# Nanobody mutations against a halobacterial HTH domain protein

The target is an HTH domain protein from Halobacteria: MSELTRETEREILEILIAESPLGVMEIAKTAERHPITVDQTCARLHEKGYIHSRGRGRYEVTENGVRQI

The starting nanobody, numbered sequentially along its chain: QVQLVESGGGLVQAGDSLRLSCAASGRTSGRILSGWFRQALGKEREFVAVITSLIGLTYYTDSVKGRFTISRDNAKNTVYLQMNSLKPEDTAVYYCARLGPRGRLRSVTPSTADYWGQGTQVTVSS

The predicted pose of the binder on its target:
């Protein structure tokens, strides 16, 4: 896993810890990352159980996600 | 554990600026939110400003917006509060804090802080 990929994961987790729930477009604006990159990263975090869907395309951080950072 | 030490307080006149520093020692992992609180004589401790450690998201209580700026220097493990256009109403003991894992940017209260500094007095005369 590349250094940029890990950095983006940490940024998204930090954002969601601070301001969940948020959708991909809100996260991308805050992180200053492309929405495609954010969407792909959120899918990976969801698969790992670090975030979960809150409905309406929004994500919320899980307890496991909080522990990662 | 984490030890937090505030500095930079003092006596100033209305309209002056001060910069507070909060140096942290010890392990701070898992605490992504650093904040400043203040307590005026006879009042409860209140939230002033908060910052996140990685990307630097900030949130301020309404009375300081546009006048105070929170910042951090991760290399020095230090958080700052730049206080411009000071008013007598800003007179208080200022505390830095590290918030626990339940702390959130928009719902910061003293009860969400895990670690506190000793405080530094800021007095603004008219």
């Amino acid at each position: 896993m590349s250094e940029l990929t890990r950095e983006t994961e940490r940024e998204i987790l930090e954002i969601l810890i601070a301001e969940s729930p948020l959708g991909v477009m809100e996260i991308a604006k805050t992180a200053e990352r492309h929405p495609i990159t954010v969407d792909q990263t959120c899918a990976r975090l969801h698969e790992k159980g670090y975030i979960h869907s809150r409905g309406r395309g929004r994500y919320e951080v899980t307890e496991n996600g909080v522990r990662q950072i | 554990q984490v030890q937090l030490v505030e500095s930079g307080g003092g006596l100033v006149q209305a309209g002056d600026s001060l910069r507070l520093s909060c140096a942290a020692s010890g392990r701070t992992s898992g605490r992504i939110l650093s904040g400043w609180f203040r307590q005026a004589l006879g009042k409860e401790r209140e939230f002033v400003a908060v910052i996140t450690s990685l990307i630097g998201l900030t949130y301020y209580t309404d009375s300081v917006k546009g006048r105070f700026t929170i910042s951090r220097d991760n290399a020095k493990n230090t958080v700052y509060l730049q206080m411009n256009s000071l008013k007598p109403e800003d007179t208080a003991v200022y505390y830095c804090a590290r918030l626990g894992p339940r702390g959130r940017l928009r719902s910061v209260t003293p009860s969400t802080a895990d670690y506190w500094g000793q405080g530094t007095q800021v007095t603004v005369s008219s």

All structures and outcomes here come from computational prediction, not measurement.

## L54I and R104K

The binder's L54, in CDR2, rests against target R10 and E14. Its R104, in CDR3, touches target A18 and hydrogen-bonds to the I17 backbone. Mutating both is predicted to improve binding, and this candidate becomes the template.

I54 additionally reaches target E11 and I69, while K104 trades the A18 contact for a hydrogen bond to S20. Either change could explain the gain.

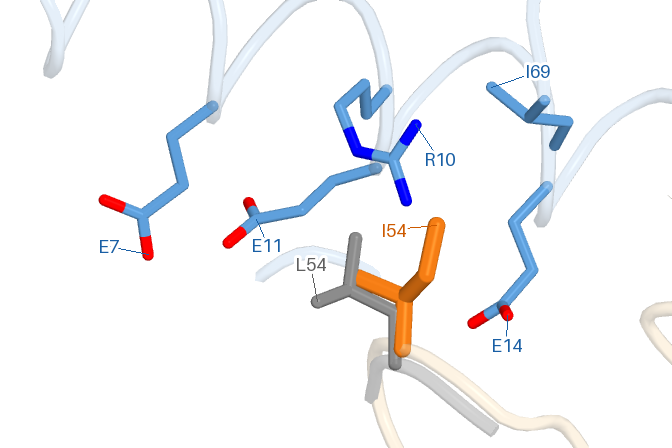
L54I beside target R10, E11, E14 and I69, with the old side chain gray, the new one orange and target residues blue. The close-ups each come from a single predicted structure, whose polar contacts are dashed; only those that persist from model to model count as bonds in the text.

## I55W

Binder I55 lies against target E11 and I15, and its backbone hydrogen-bonds to E14. With tryptophan here, predicted affinity decreases sharply. No reliable binding geometry emerges, perhaps because the large ring cannot fit so close to the target helix.

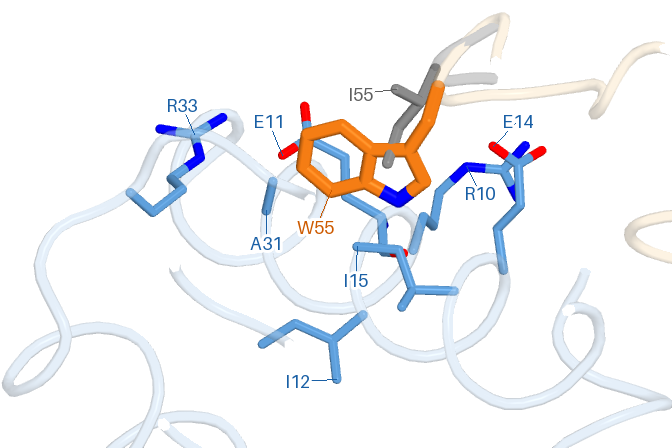
I55W overlaid on the template's pose, near target E11, E14 and I15.

## I55Q, G103R and R106V

Along with I55, this candidate changes CDR3's G103 and R106, which only graze target I17 and E19, respectively. It comes out far behind in the prediction and cannot be placed reliably. A polar glutamine may suit target I15 poorly, though the other mutations could also be responsible.

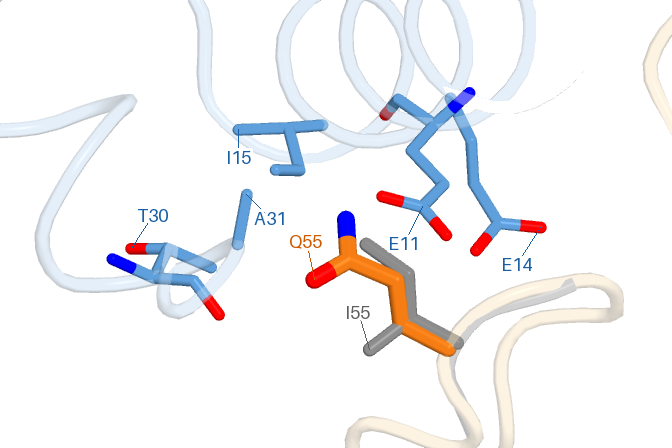
I55Q superimposed on the template's pose, near target E11, E14 and I15.

## S29D, G30R and G103N

S29 and G30, in CDR1, brush target I69, and G103 brushes I17. These mutations are expected to hurt, and the binding mode becomes uncertain. Such faint contacts explain little, but replacing glycines may restrict the shapes the loops can adopt.

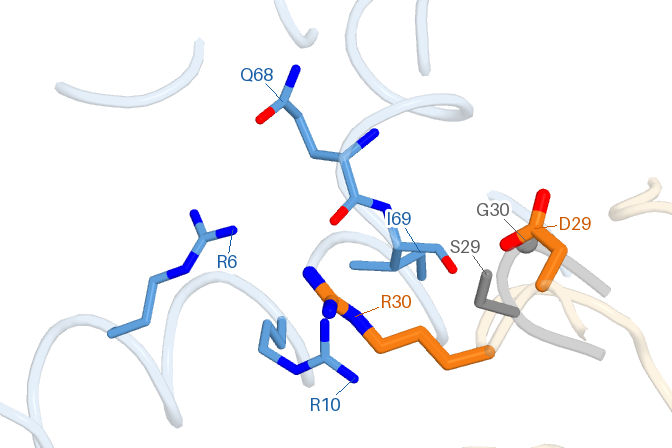
G30R and S29D overlaid on the template's pose, near target R6, R10, Q68 and I69.

## T52Y and L57S

In CDR2, T52 touches and hydrogen-bonds to target E14, while L57 leans on target T30. The pair is predicted to be very damaging, leaving no dependable model of the complex. Tyrosine probably cannot put its hydroxyl where threonine does, and serine may be too short to reach T30.

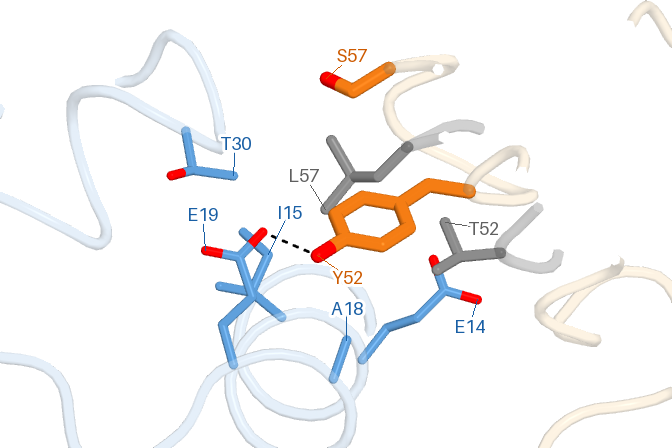
T52Y and L57S with target E14, I15, A18, E19 and T30.

## I54L, R102E and K104R

I54 contacts target R10, E11, E14 and I69, and K104 bonds to I17 and S20. Both revert to their starting residues, while R102, which has no consistent partner, becomes glutamate. Predicted affinity decreases, and the pose is uncertain. Undoing the earlier gain may be enough, although added negative charge could also disfavor this glutamate-rich surface.

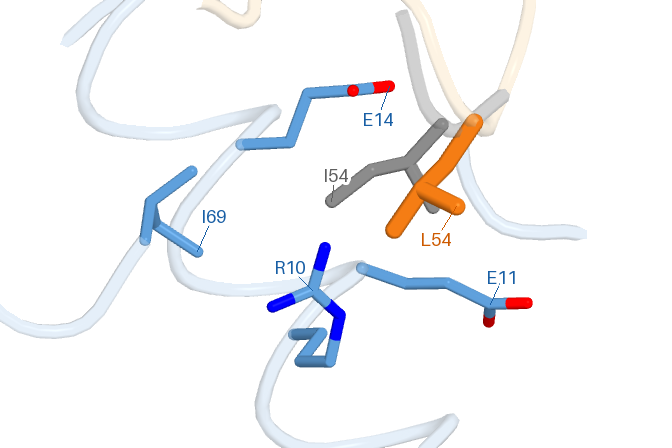
I54L beside target R10, E11, E14 and I69.

## T52R and G56V

T52 hydrogen-bonds to target E14, which binder G56 just skims. Changing both is predicted to impair binding severely, with no trustworthy pose. Arginine complements glutamate in charge but may be too long here, and valine may strain the CDR2 turn.

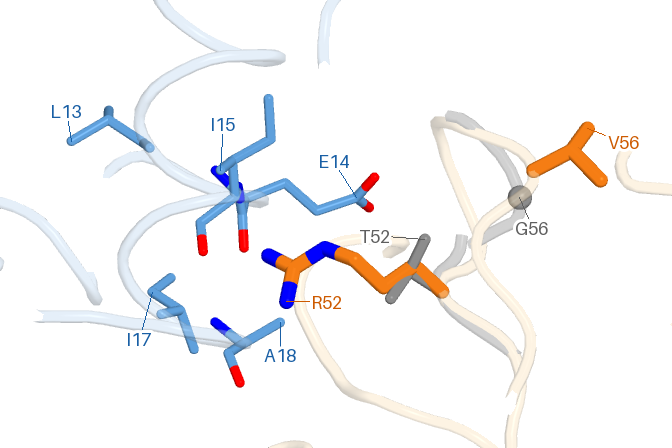
T52R and G56V superimposed on the template's pose, near target E14, I15, I17 and A18.

## K104Y

K104 hydrogen-bonds to target S20 and the I17 backbone, at the end of a helix. Tyrosine is expected to hurt greatly, and the model finds no convincing arrangement. The site seems to prefer a flexible, positive donor such as lysine or arginine, which suits the exposed carbonyls where a helix ends.

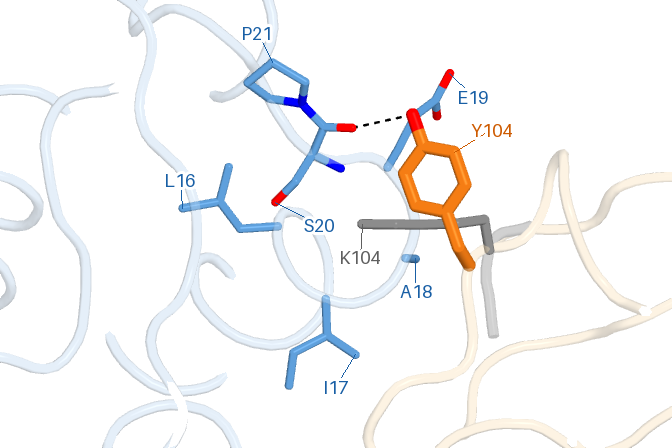
K104Y near target I17, A18, E19 and S20.

## I32F, G103W and L105E

CDR1's I32 nestles against target E14, I17 and I69, and G103 grazes I17. L105 touches target A18 and E19, with a backbone-to-backbone hydrogen bond to A18. This candidate falls far behind in the prediction and has no clear binding mode. The rings may crowd I17, and E105 may repel E19.

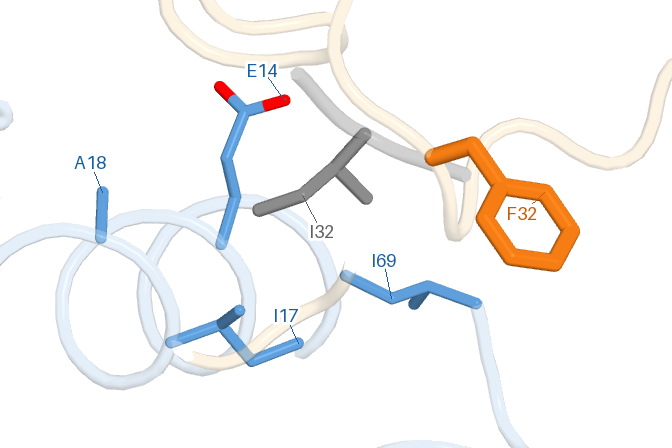
I32F overlaid on the template's pose, near target E14, I17, A18 and I69.

## S53L, I55V and L105I

The backbones of S53 and I55 bond to target E14. I55 also touches E11 and I15, and L105 sits against A18 and E19. Together the mutations are predicted to be advantageous, giving a new template. All three positions keep their partners, so the contacts do not explain the improvement.

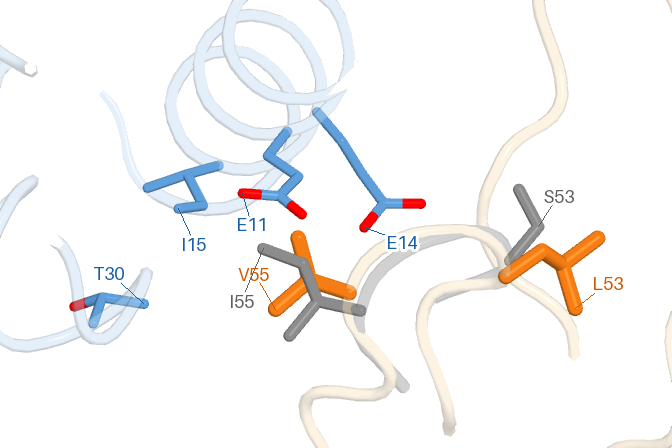
I55V and S53L with target E11, E14, I15 and T30.

## L53K

L53 engages target E14 through its backbone alone. With lysine, predicted affinity increases, and the mutation is carried forward.

The backbone bond persists, and contacts appear elsewhere: binder I32 reaches target A18, and R102 forms a salt bridge with target E63. Lysine makes no salt bridge itself, so it may act through overall charge or a small shift in the loops.

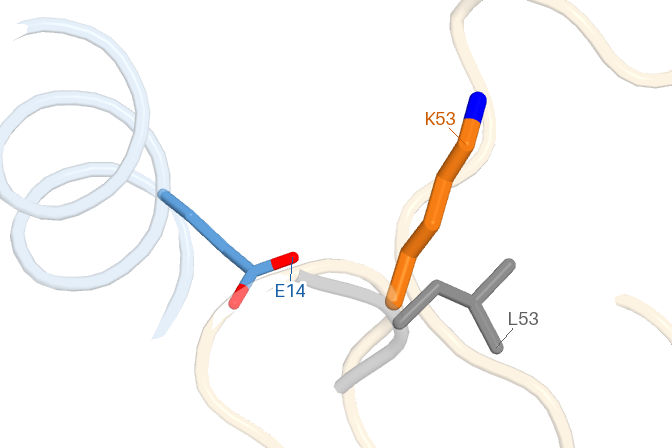
L53K beside target E14.

## I32V

I32 now touches target E14, I17, A18 and I69. Valine is predicted to be tolerated, with about the same outcome, and the template keeps isoleucine.

V32 no longer reaches A18. Backbone bonds from binder G30 to target I69 and from K104 to target S20 also disappear. The remaining contacts with E14, I17 and I69 apparently suffice.

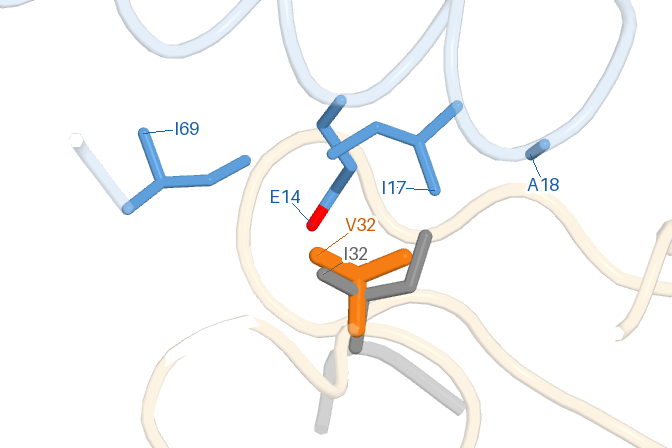
I32V among target E14, I17, A18 and I69.

## I32A and L57Y

This candidate shrinks I32, which sits against target I17 and its neighbors, and enlarges L57, beside target T30. It is predicted to impair binding greatly, and its placement is unreliable. Alanine may leave a gap, or tyrosine may crowd the surface near T30.

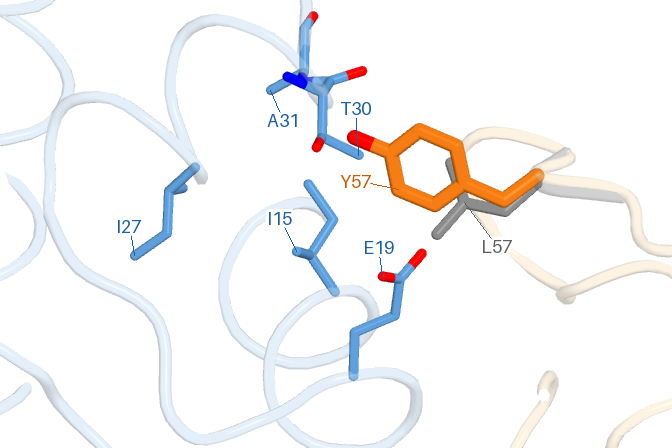
L57Y superimposed on the template's pose, near target I15, E19 and T30.

## I54K and R102V

I54 spans target R10, E11, E14 and I69, while R102 pairs with E63. Replacing both comes out behind in the prediction.

K54 keeps E14 and reaches E7 but loses its other partners, and V102 only skims I17 and V66. Binder V55 and L57 gain contacts, while G30 and I32 lose some. The lost packing and salt bridge probably outweigh those gains.

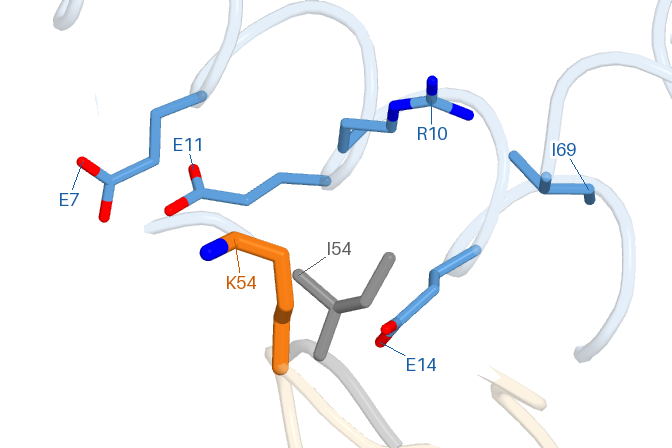
I54K near target E7, R10, E11, E14 and I69.

## G30Y, I105H and R106Y

Binder G30 and I105 make backbone hydrogen bonds with target I69 and A18, respectively. I105 also touches E19, with which R106 forms a salt bridge. Predicted affinity drops steeply, and no credible pose remains. Tyrosine cannot replace arginine's charge, and the new rings may disturb the backbone pairing.

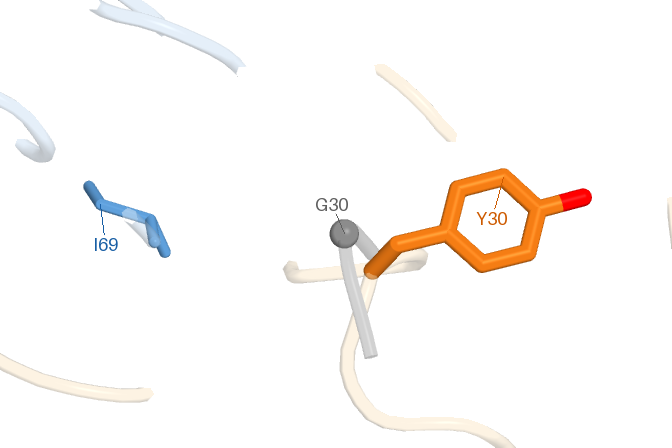
G30Y overlaid on the template's pose, beside target I69.

## S29Y and I54H

S29 lightly touches target I69, which I54 contacts along with R10, E11 and E14. The combination is expected to hurt badly.

Y29 finds no lasting partner, H54 loses E11 and I69, and binder I32 loses A18. A flat, polar ring may fill position 54 less well than isoleucine, although Y29 could share the blame.

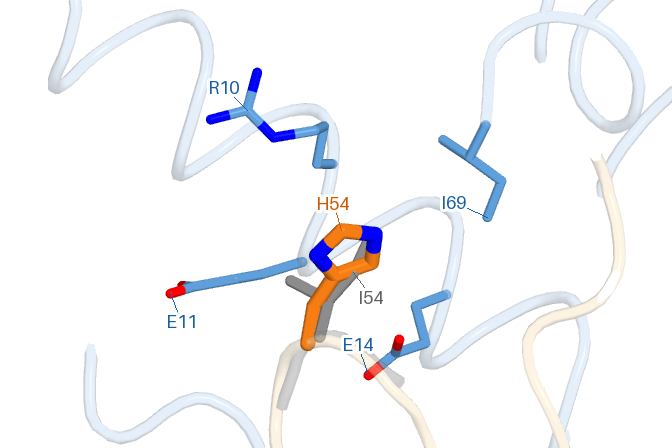
I54H beside target R10, E11, E14 and I69.

## I32M, T52K and I54R

I32, T52 and I54 all contact target E14, and the isoleucines also reach I69. These mutations are predicted to be highly damaging, with no well-defined complex. Longer, flexible side chains may disrupt the close fit around E14 despite the added positive charge.

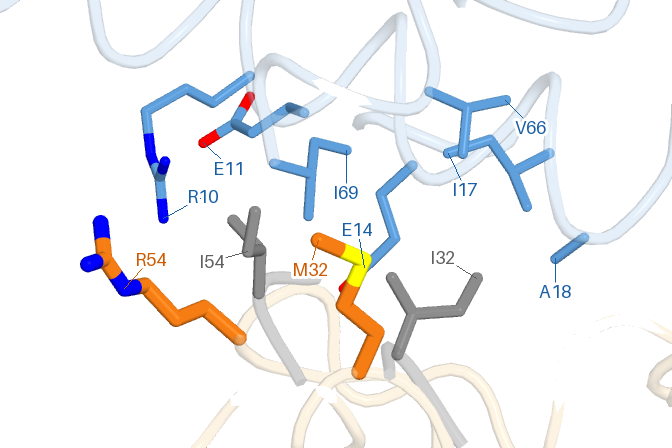
I54R and I32M superimposed on the template's pose, near target R10, E14, I17 and I69.

## I32V, K53L and L57K

I32 touches target E14, I17, A18 and I69, K53 bonds to E14 through its backbone, and L57 rests on target T30. This candidate comes out ahead in the prediction and becomes the template.

K57 keeps T30 and adds a salt bridge to E19. V32 gives up A18, which binder L33 now touches, and V55 reaches T30. L53 retains its bond to E14, while K104 loses its bond to the S20 backbone. Since I32V alone was neutral and K53L reverses a gain, L57K is a plausible contributor, but it is never tested alone.

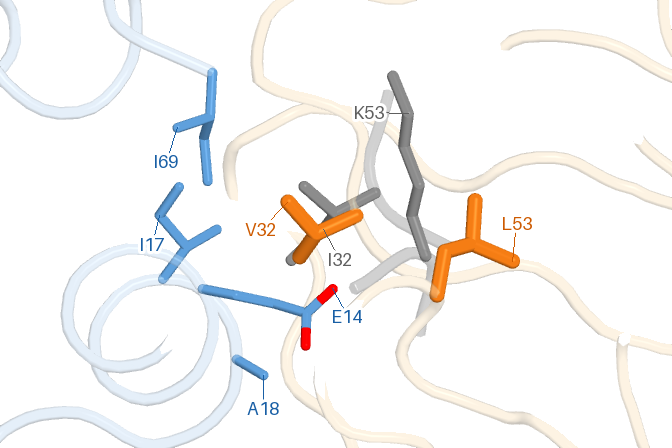
I32V and K53L with target E14, I17, A18 and I69.

## P101V

CDR3's P101 only brushes target I17 and V66. Valine leaves predicted affinity essentially unchanged, so proline stays. V101 settles against V66, but this contact apparently adds little.

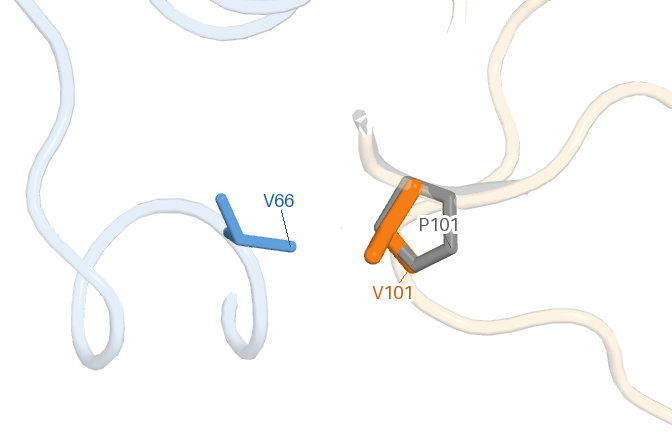
P101V beside target V66.

## What this target wants from a binder

The best design overall carries I32V, S53L, L54I, I55V, L57K, R104K and L105I. It comes out far ahead of the start in the prediction, with moderate confidence in the modelled interface.

Its sequence is: QVQLVESGGGLVQAGDSLRLSCAASGRTSGRVLSGWFRQALGKEREFVAVITLIVGKTYYTDSVKGRFTISRDNAKNTVYLQMNSLKPEDTAVYYCARLGPRGKIRSVTPSTADYWGQGTQVTVSS

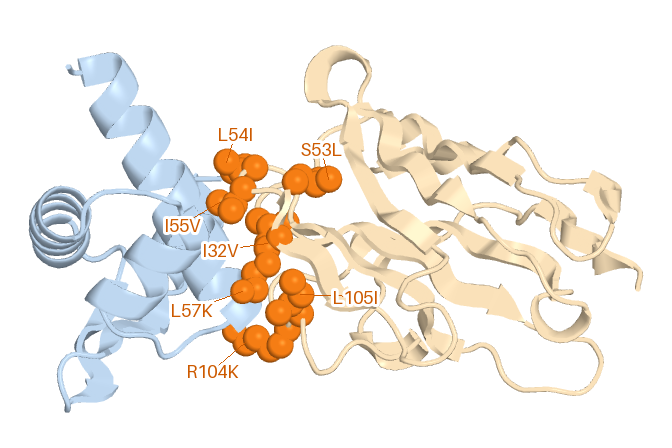
The final complex, with the target pale blue, the binder pale orange and side chains that differ from the start as orange spheres.

The predictions favor a CDR2 that wraps around target E14, with hydrogen bonds from T52 and the backbone of binder positions 53 to 55. Position 53 accepts leucine or lysine. Compact, branched hydrophobic side chains suit the neighboring surface: isoleucine or valine at 32 against target I17 and I69, isoleucine at 54 against R10 and E11, and valine or isoleucine at 55 against E11 and I15.

Positive side chains are favored around this core, with binder K57 and R106 pairing with target E19, R102 with E63, and K104 bonding to I17 and S20. Backbone bonds from binder G30 to target I69 and from I105 to A18 complete the interface.

The clearest things to avoid are tryptophan at 55 and tyrosine at 104, each predicted to be very damaging alone. Candidates that replace T52, put polar residues at 54, add acidic residues or replace loop glycines also fare poorly in the predictions, though always alongside other mutations.